A tryptophan lay amid the binding site on MarR, a DNA-binding transcriptional repressor from Pseudomonadota, flanked by leucine-rich helices and by polar residues nearer the N-terminus. The starting design was a 63-residue minibinder with three helices.

Target sequence: MAPLGLKNTQYSLLSHVVRLGPIRPGDLARHMRLDASTLTRNLQPLLVQGWVALGPGDDARSRLVEATESGQAKRAEAQRAWKQAQLALNARLGPAQVVALHALIDDCLARLDDAEEDDSDA

Starting binder: SNAFPRSLAFSFLVYFNAAKSPSEKREVFEDYEEEVSDLVKSPKQKFVLVSLARIVLERALAR

Co-folded model of the target and the binder:
């Protein structure tokens, strides 16, 4: 069971649907920088739970995803739980350690990040 | 470009700290590993994110 009632991917996806919907799944995937197959897979649990729904779009080939009333309520609940959990972690670590942790993670990622380097120095 | 992978790592810690039992902590790690696989394209960034989280998990479970 997810400790906050939603996995992070579910919370993020549901939040995007609440903010951007009604929206075509392809456009939603683009906003989230996900490929279409990943977006479709991630939508399934939300559809099963009734938090999002697929409805007709502007033409016969398009479908629009939107958050249901239940999905909007679930997202609001999850947002409050997330905020409390974040405060709890920050309190346990203390502000100096939170800053140091972010910096260490950034440094590790930068040292190993091949996506940011211009390979022209070869 | 580091803001997004860093936010994933920090989110892992938020969920990991909220988990109350060893089995919940393992589930949090497994969910995170899948999330990184889906969202992070750089193999090196994937390795860093998962390896750091695995160390956290292993040390927590060794206690």
């Amino acid at each position: 069971m997810a400790p906050l009632g939603l996995k992070n991917t579910q919370y993020s996806l549901l939040s995007h649907v609440v903010r951007l919907g009604p929206i075509r799944p392809g456009d939603l995937a683009r906003h989230m920088r996900l490929d279409a197959s990943t977006l479709t897979r991630n939508l399934q649990p939300l559809l099963v739970q009734g938090w999002v729904a697929l409805g007709p779009g502007d033409d016969a080939r398009s479908r629009l995803v939107e958050a249901t009333e239940s999905g909007q309520a679930k997202r609001a609940e999850a947002q409050r739980a997330w905020k409390q959990a974040q405060l709890a972690l920050n309190a346990r670590l203390g502000p100096a350690q939170v800053v140091a942790l972010h910096a260490l993670i950034d440094d590790c990622l930068a040292r190993l990040d091949d996506a940011e380097e211009d390979d022209s120095d070869a | 470009s580091n803001a997004f992978p860093r936010s994933l790592a920090f989110s892992f810690l938020v969920y990991f700290n909220a988990a109350k039992s060893p089995s919940e902590k393992r589930e949090v790690f497994e969910d995170y590993e899948e999330e990184v696989s889906d969202l992070v394209k750089s193999p090196k960034q994937k390795f860093v994110l998962v390896s750091l989280a695995r160390i956290v998990l292993e040390r927590a479970l060794a206690r």

All structures and binding effects here were computed and would need confirming by experiment. Each mutant was made from the incumbent, the best design so far, and compared with it. Replacements were always in the binder.

## Mutant 1: position 49

Leu49Glu changed a residue in binder helix 3 that packed against target Leu109. Adding it was predicted to weaken binding, so the starting design stayed. Glutamate only grazed Leu109, and binder Pro5 and Arg6 lost packing contacts, despite new contacts with target Glu116. A carboxylate probably made a poor neighbor for the nonpolar leucine.

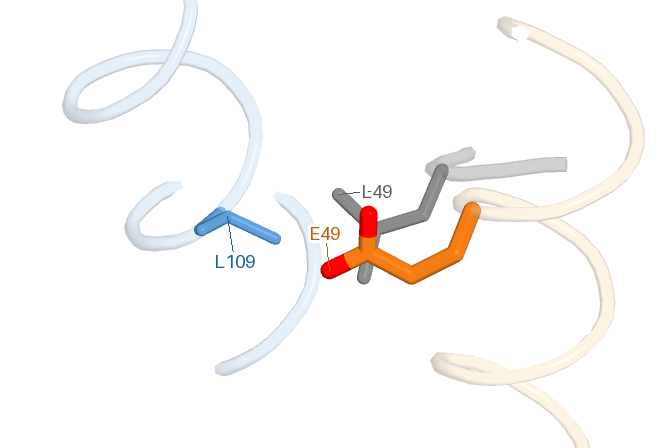
Leu49Glu beside target Leu109, with the old side chain gray, the new one orange and the target's residues blue. Throughout, dashed lines are the polar contacts of just the one model drawn; some don't hold up in repeat predictions, and the text doesn't count them.

## Mutant 2: position 19

Ala19Asp altered a binder loop residue that brushed target Pro3. The thing to know was that it greatly weakened the predicted interaction. The complex could not be modelled reliably. So faint an original contact explained little, though the loop may have had trouble accommodating a larger, charged group.

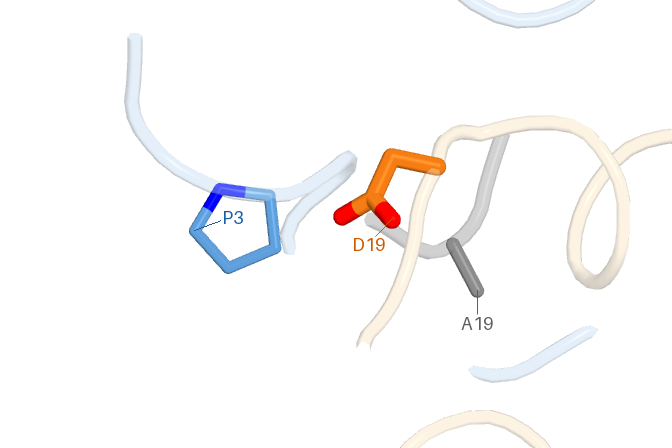
Ala19Asp near target Pro3.

## Mutant 3: positions 17 and 48

In Asn17Val + Val48Leu, the helix 1 asparagine had packed on target Leu89 and hydrogen-bonded to Arg92, while the helix 3 valine had touched target Leu109 and Leu112. According to the structural model, the pair decreased binding. Leu48 additionally reached target Cys108, but Val17 scarcely met Leu89 and could not hydrogen-bond to Arg92. That loss may have outweighed the extra packing, although the effects were not separated.

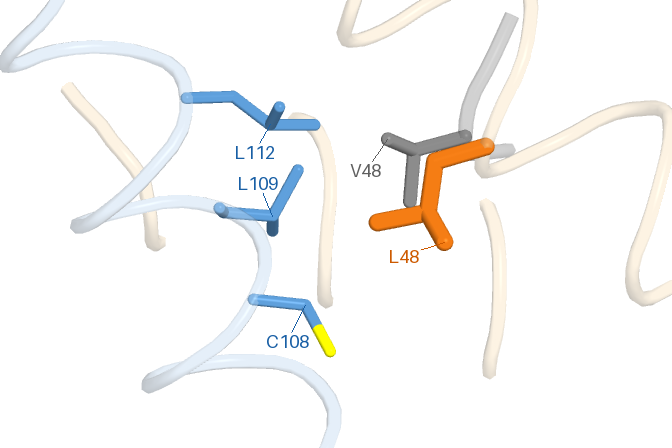
Val48Leu with target Cys108, Leu109 and Leu112.

## Mutant 4: positions 17 and 42

Asn17Lys + Ser42His replaced the same partner of target Leu89 and Arg92, along with a loop serine at the edge of target Asp113. Adding these was expected to make binding much weaker. No dependable arrangement emerged. Lysine may have been repelled by Arg92, where asparagine could accept a hydrogen bond, but the histidine could also have contributed.

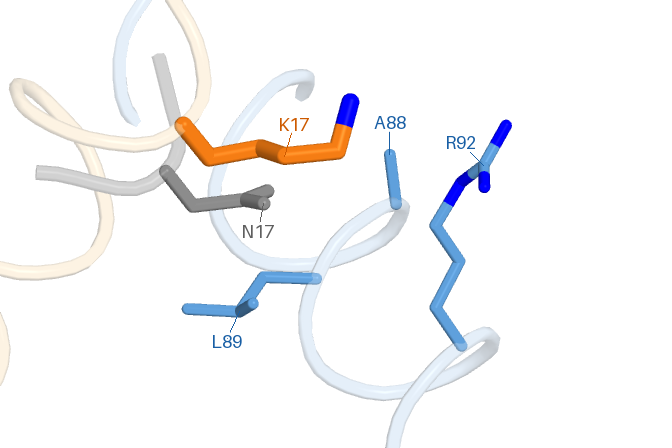
Asn17Lys near target Ala88, Leu89 and Arg92.

## Mutant 5: positions 5 and 9

Pro5Leu + Ala9Tyr changed helix 1 residues that rested on target Leu109 and Ile105, respectively. Together they strengthened the modelled interaction, and this mutant became the incumbent. Both new side chains kept those partners. Binder Leu13 shifted from target Leu101 to Leu89, and binder Gln45 traded its hydrogen bond with target Asp113 for one with the Leu109 backbone. Fuller coverage of nonpolar surface may have helped, but neither replacement could be credited individually.

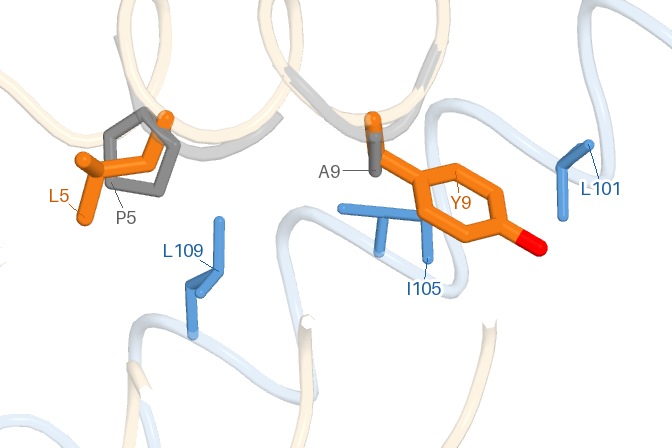
Pro5Leu + Ala9Tyr with target Leu101, Ile105 and Leu109.

## Mutant 6: position 6

Arg6Tyr replaced a helix 1 arginine that lay against target His102, Ile105 and Asp106, forming a salt bridge with the aspartate. In the structural model, it increased binding and was carried forward. Tyrosine kept these neighbors and hydrogen-bonded to Asp106. Binder Asn2 also bonded to Asp106, and binder Lys44 gained a salt bridge with target Asp113. The ring probably suited this partly nonpolar patch while its hydroxyl satisfied the acid.

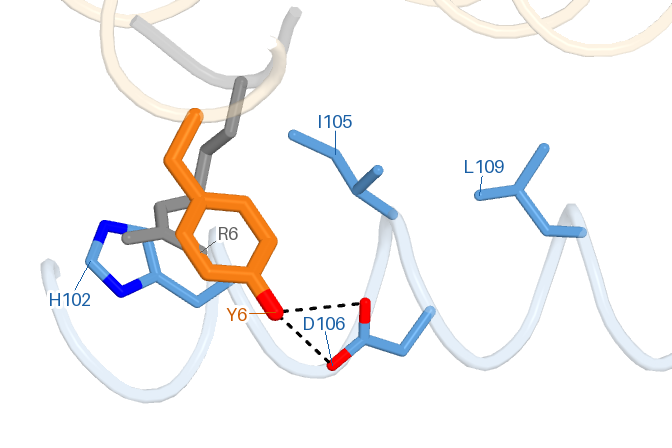
Arg6Tyr with target His102, Ile105, Asp106 and Leu109.

## Mutant 7: positions 19 and 47

Ala19Val + Phe47Tyr involved the loop alanine skimming target Pro3 and a helix 3 phenylalanine packed on target Leu112. Adding the pair was predicted to make binding far weaker. Val19 held no stable contact, Tyr47 hardly reached Leu112, and binder Val28 lost target Pro3. As with aspartate earlier, extra bulk at position 19 may have disturbed the loop, though the tyrosine's polar hydroxyl was another candidate.

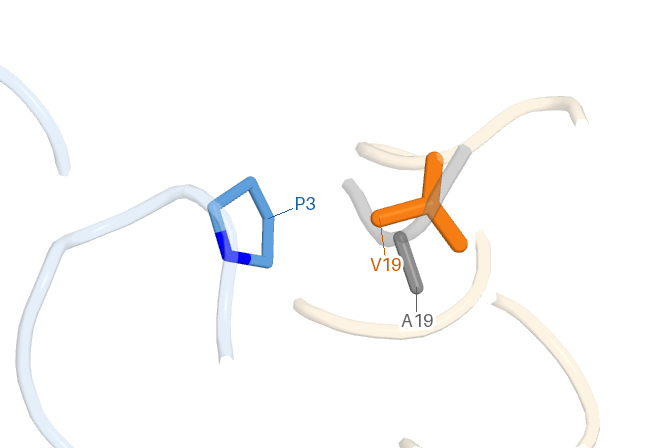
Ala19Val near target Pro3.

## Mutant 8: positions 13 and 15

Leu13Met + Tyr15Asp altered helix 1, where the leucine touched target Leu89 and the tyrosine spanned target Leu4, Lys7, Asn8 and Trp82. The main finding was a sharply weakened interaction in the prediction, with the binder's placement left uncertain. A short, charged aspartate could hardly have covered the surface that the aromatic ring did, but methionine's share remained unknown.

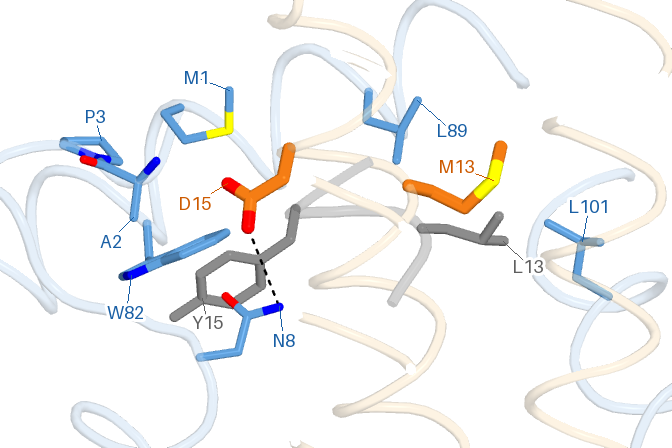
Leu13Met + Tyr15Asp with target residues including Pro3, Asn8, Trp82 and Leu89.

## Mutant 9: position 5

Leu5Ala shortened a helix 1 side chain that by then only lightly touched target Ile105 and Leu109. According to the model, binding decreased greatly, and no trustworthy complex was obtained. Those light contacts did not account for so large an effect. Leucine, like the original proline, may have supplied nonpolar bulk that alanine lacked.

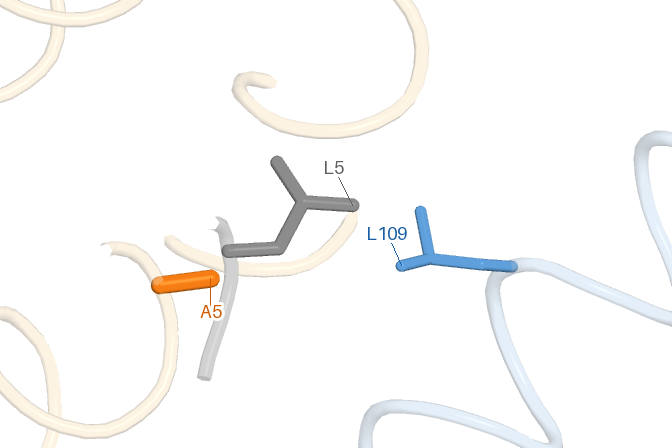
Leu5Ala beside target Leu109.

## Mutant 10: positions 28 and 49

In Val28Pro + Leu49Val, the helix 2 valine had packed on target Pro3, and the helix 3 leucine had just brushed target Ile105. Adding both was expected to weaken binding severely. The model settled on no clear binding position. Proline lacks a backbone hydrogen-bond donor and may have distorted helix 2, while valine may have underfilled the leucine's space.

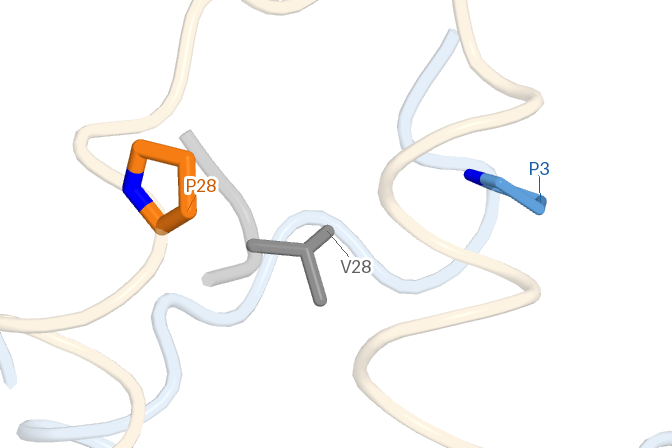
Val28Pro beside target Pro3.

## Mutant 11: positions 27 and 35

Glu27Thr + Glu35Leu removed two acids from helix 2. Glu27 had grazed target Met1 and Ala2, while Glu35 had packed on target Asn8 and Thr9 and hydrogen-bonded to Asn8. The point to note was a weaker predicted interaction. Thr27 had no lasting contact, and Leu35 kept the packing without the bond. Although binder Asp31 gained hydrogen bonds to Asn8 and Thr9, helix 1 lost packing on target Leu4 and Leu89. This polar patch may have preferred glutamate.

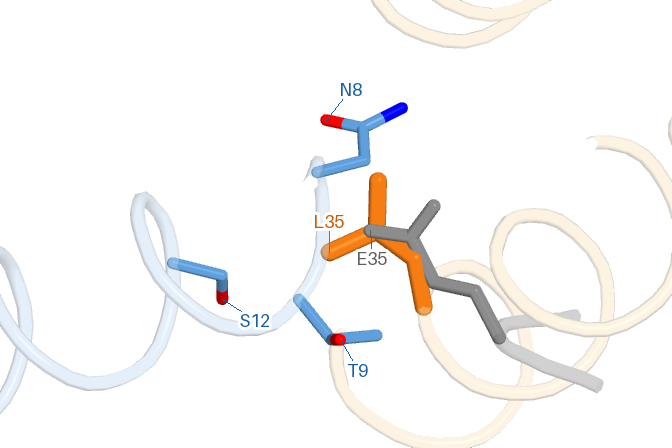
Glu35Leu with target Asn8, Thr9 and Ser12.

## Mutant 12: positions 34 and 38

Glu34Asp + Asp38Asn changed helix 2 residues that both formed salt bridges with target Arg41; Asp38 also touched target Thr38. In the model, binding fell steeply. Binder Asn38 still met Thr38, but Asp34 had no regular partner, and both bridges were gone. Shortening one acid and neutralizing the other probably left the arginine without a negative charge in reach.

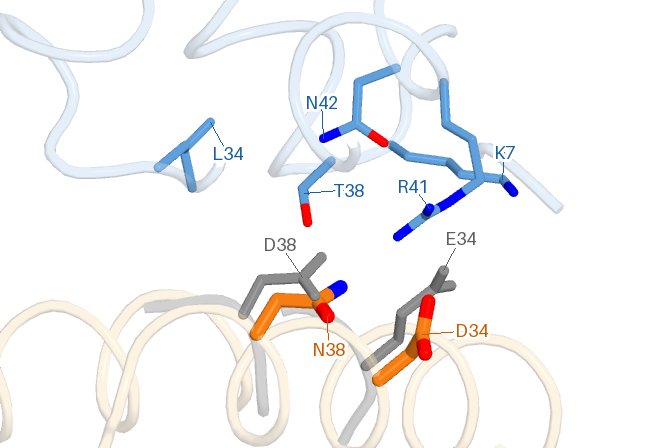
Glu34Asp + Asp38Asn with target Lys7, Leu34, Thr38, Arg41 and Asn42.

## Mutant 13: position 13

Leu13Ile exchanged the helix 1 leucine resting on target Leu89 for its isomer. Adding it was predicted to make binding much weaker, and the resulting complex was too uncertain to interpret. Since size and nonpolar character were preserved, shape probably mattered: isoleucine branches next to the backbone, whereas leucine branches farther out.

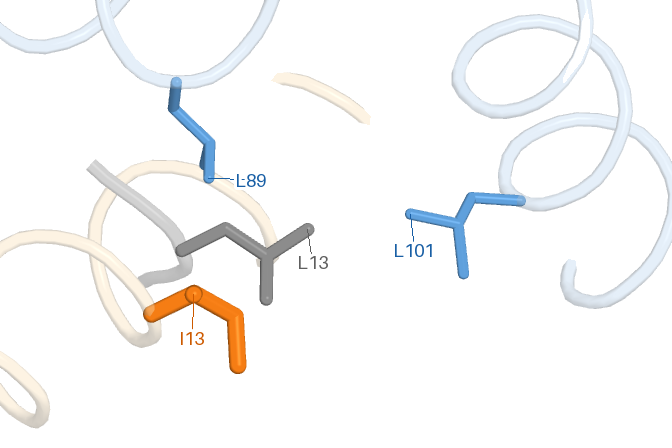
Leu13Ile near target Leu89 and Leu101.

## Mutant 14: positions 9 and 52

Tyr9Lys + Leu52Tyr replaced the helix 1 tyrosine on target Ile105 and a helix 3 leucine on target Leu104. What mattered was that the computed interaction weakened greatly, leaving no credible arrangement of the two chains. A charge beside Ile105 or an oversized ring beside Leu104 could each have disrupted this nonpolar region.

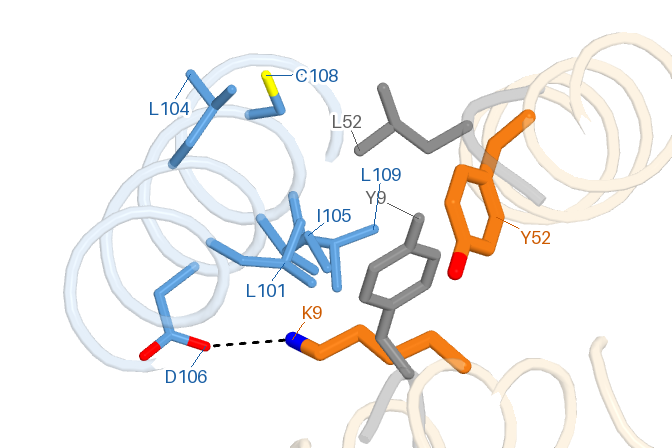
Tyr9Lys + Leu52Tyr with target residues including Leu101, Leu104, Ile105 and Leu109.

## Mutant 15: positions 47 and 52

Phe47Trp + Leu52Ile changed helix 3 residues packed on target Leu112 and Leu104, respectively. According to the structural model, they decreased binding. Tryptophan retained Leu112, while isoleucine moved from Leu104 to target Ile105. Both were still nonpolar, so altered shape was a plausible cause, though neither was tested alone.

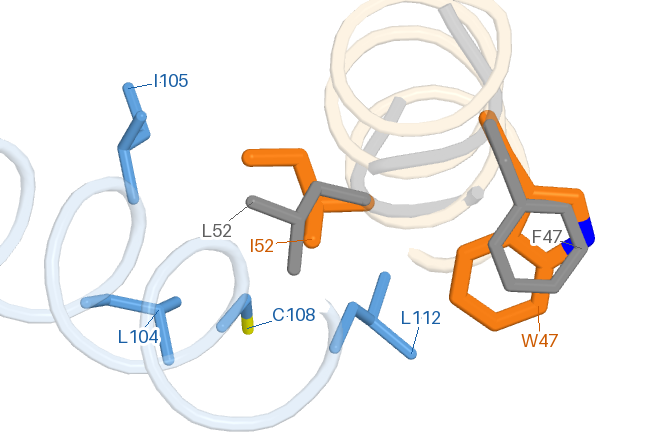
Phe47Trp + Leu52Ile with target Leu104, Ile105, Cys108 and Leu112.

## Mutant 16: positions 9 and 55

In Tyr9Asn + Ile55Ala, the tyrosine had packed on target Ile105, while the helix 3 isoleucine had no consistent target contact. Adding the pair was expected to tighten binding, and it became the incumbent. Asn9 still touched Ile105, and Ala55 stayed off the interface. Binder Phe10 gained target Asn90, and binder Val48 gained Ile105. Smaller side chains may have let the helices settle better, and a ring at position 9 appeared dispensable.

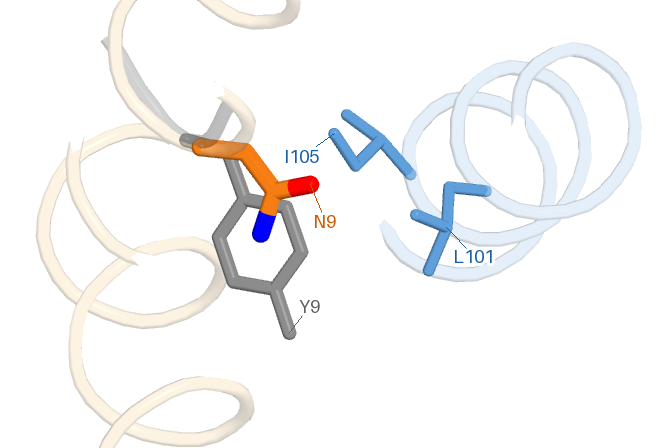
Tyr9Asn near target Leu101 and Ile105.

## Mutant 17: positions 45 and 51

Gln45Glu + Ser51Thr altered helix 3, where the glutamine lightly touched target Leu109 and the serine had no steady partner. The pair left the predicted interaction about the same, so the incumbent stayed. Glu45 packed on Leu109 and Thr51 remained out of contact, while binder Asp38 lost its salt bridge with target Arg41. The gain and loss may have offset each other.

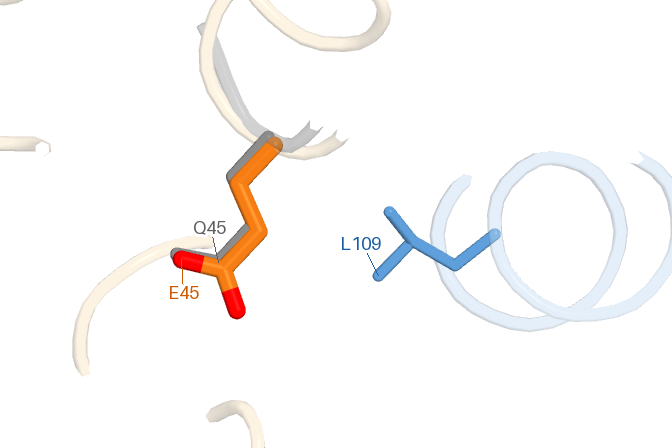
Gln45Glu beside target Leu109.

## What the target favored

The best design was mutant 16, which differed from the start by Pro5Leu + Arg6Tyr + Ala9Asn + Ile55Ala. It was predicted to bind far better than the starting design, with a confidently modelled interface.

Final binder: SNAFLYSLNFSFLVYFNAAKSPSEKREVFEDYEEEVSDLVKSPKQKFVLVSLARAVLERALAR

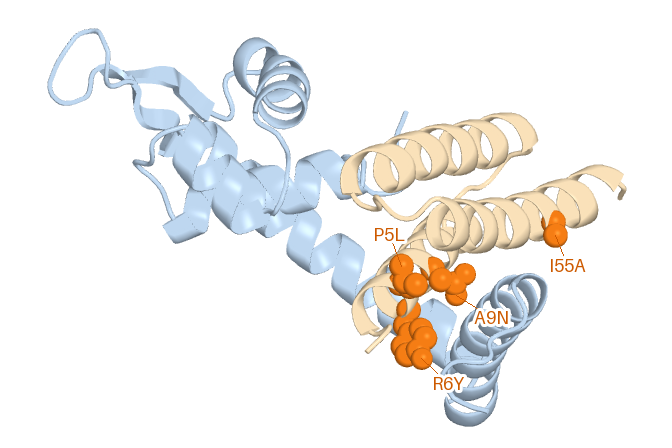
The whole final complex, with the target pale blue, the binder pale orange and side chains that differ from the start as orange spheres.

The predictions favored nonpolar packing along the target's helices. Binder Phe10, Leu13 and Val14 covered target Leu89, and binder Val14 and Tyr15 met Trp82. Binder Val48 and Leu52 lay against the target stretch from Leu104 to Leu109. Single replacements supported tyrosine over arginine at binder position 6, leucine over alanine at 5, and leucine over isoleucine at 13. Position 9 accommodated uncharged residues of quite different sizes.

Around this core, the favored design offered matching polar groups: binder Asn17 for target Arg92, Glu35 for target Asn8, Glu34 and Asp38 for target Arg41, and Lys44 for target Asp113 and Glu116. Evidence for their value came mainly from contacts and paired replacements.

The predictions argued against acids at binder positions 19 and 49. More tentatively, they disfavored added bulk at 19, lysine at 9 or 17, proline within helix 2, loss of the Tyr15 ring, and shortening or neutralizing the acids that faced target Arg41.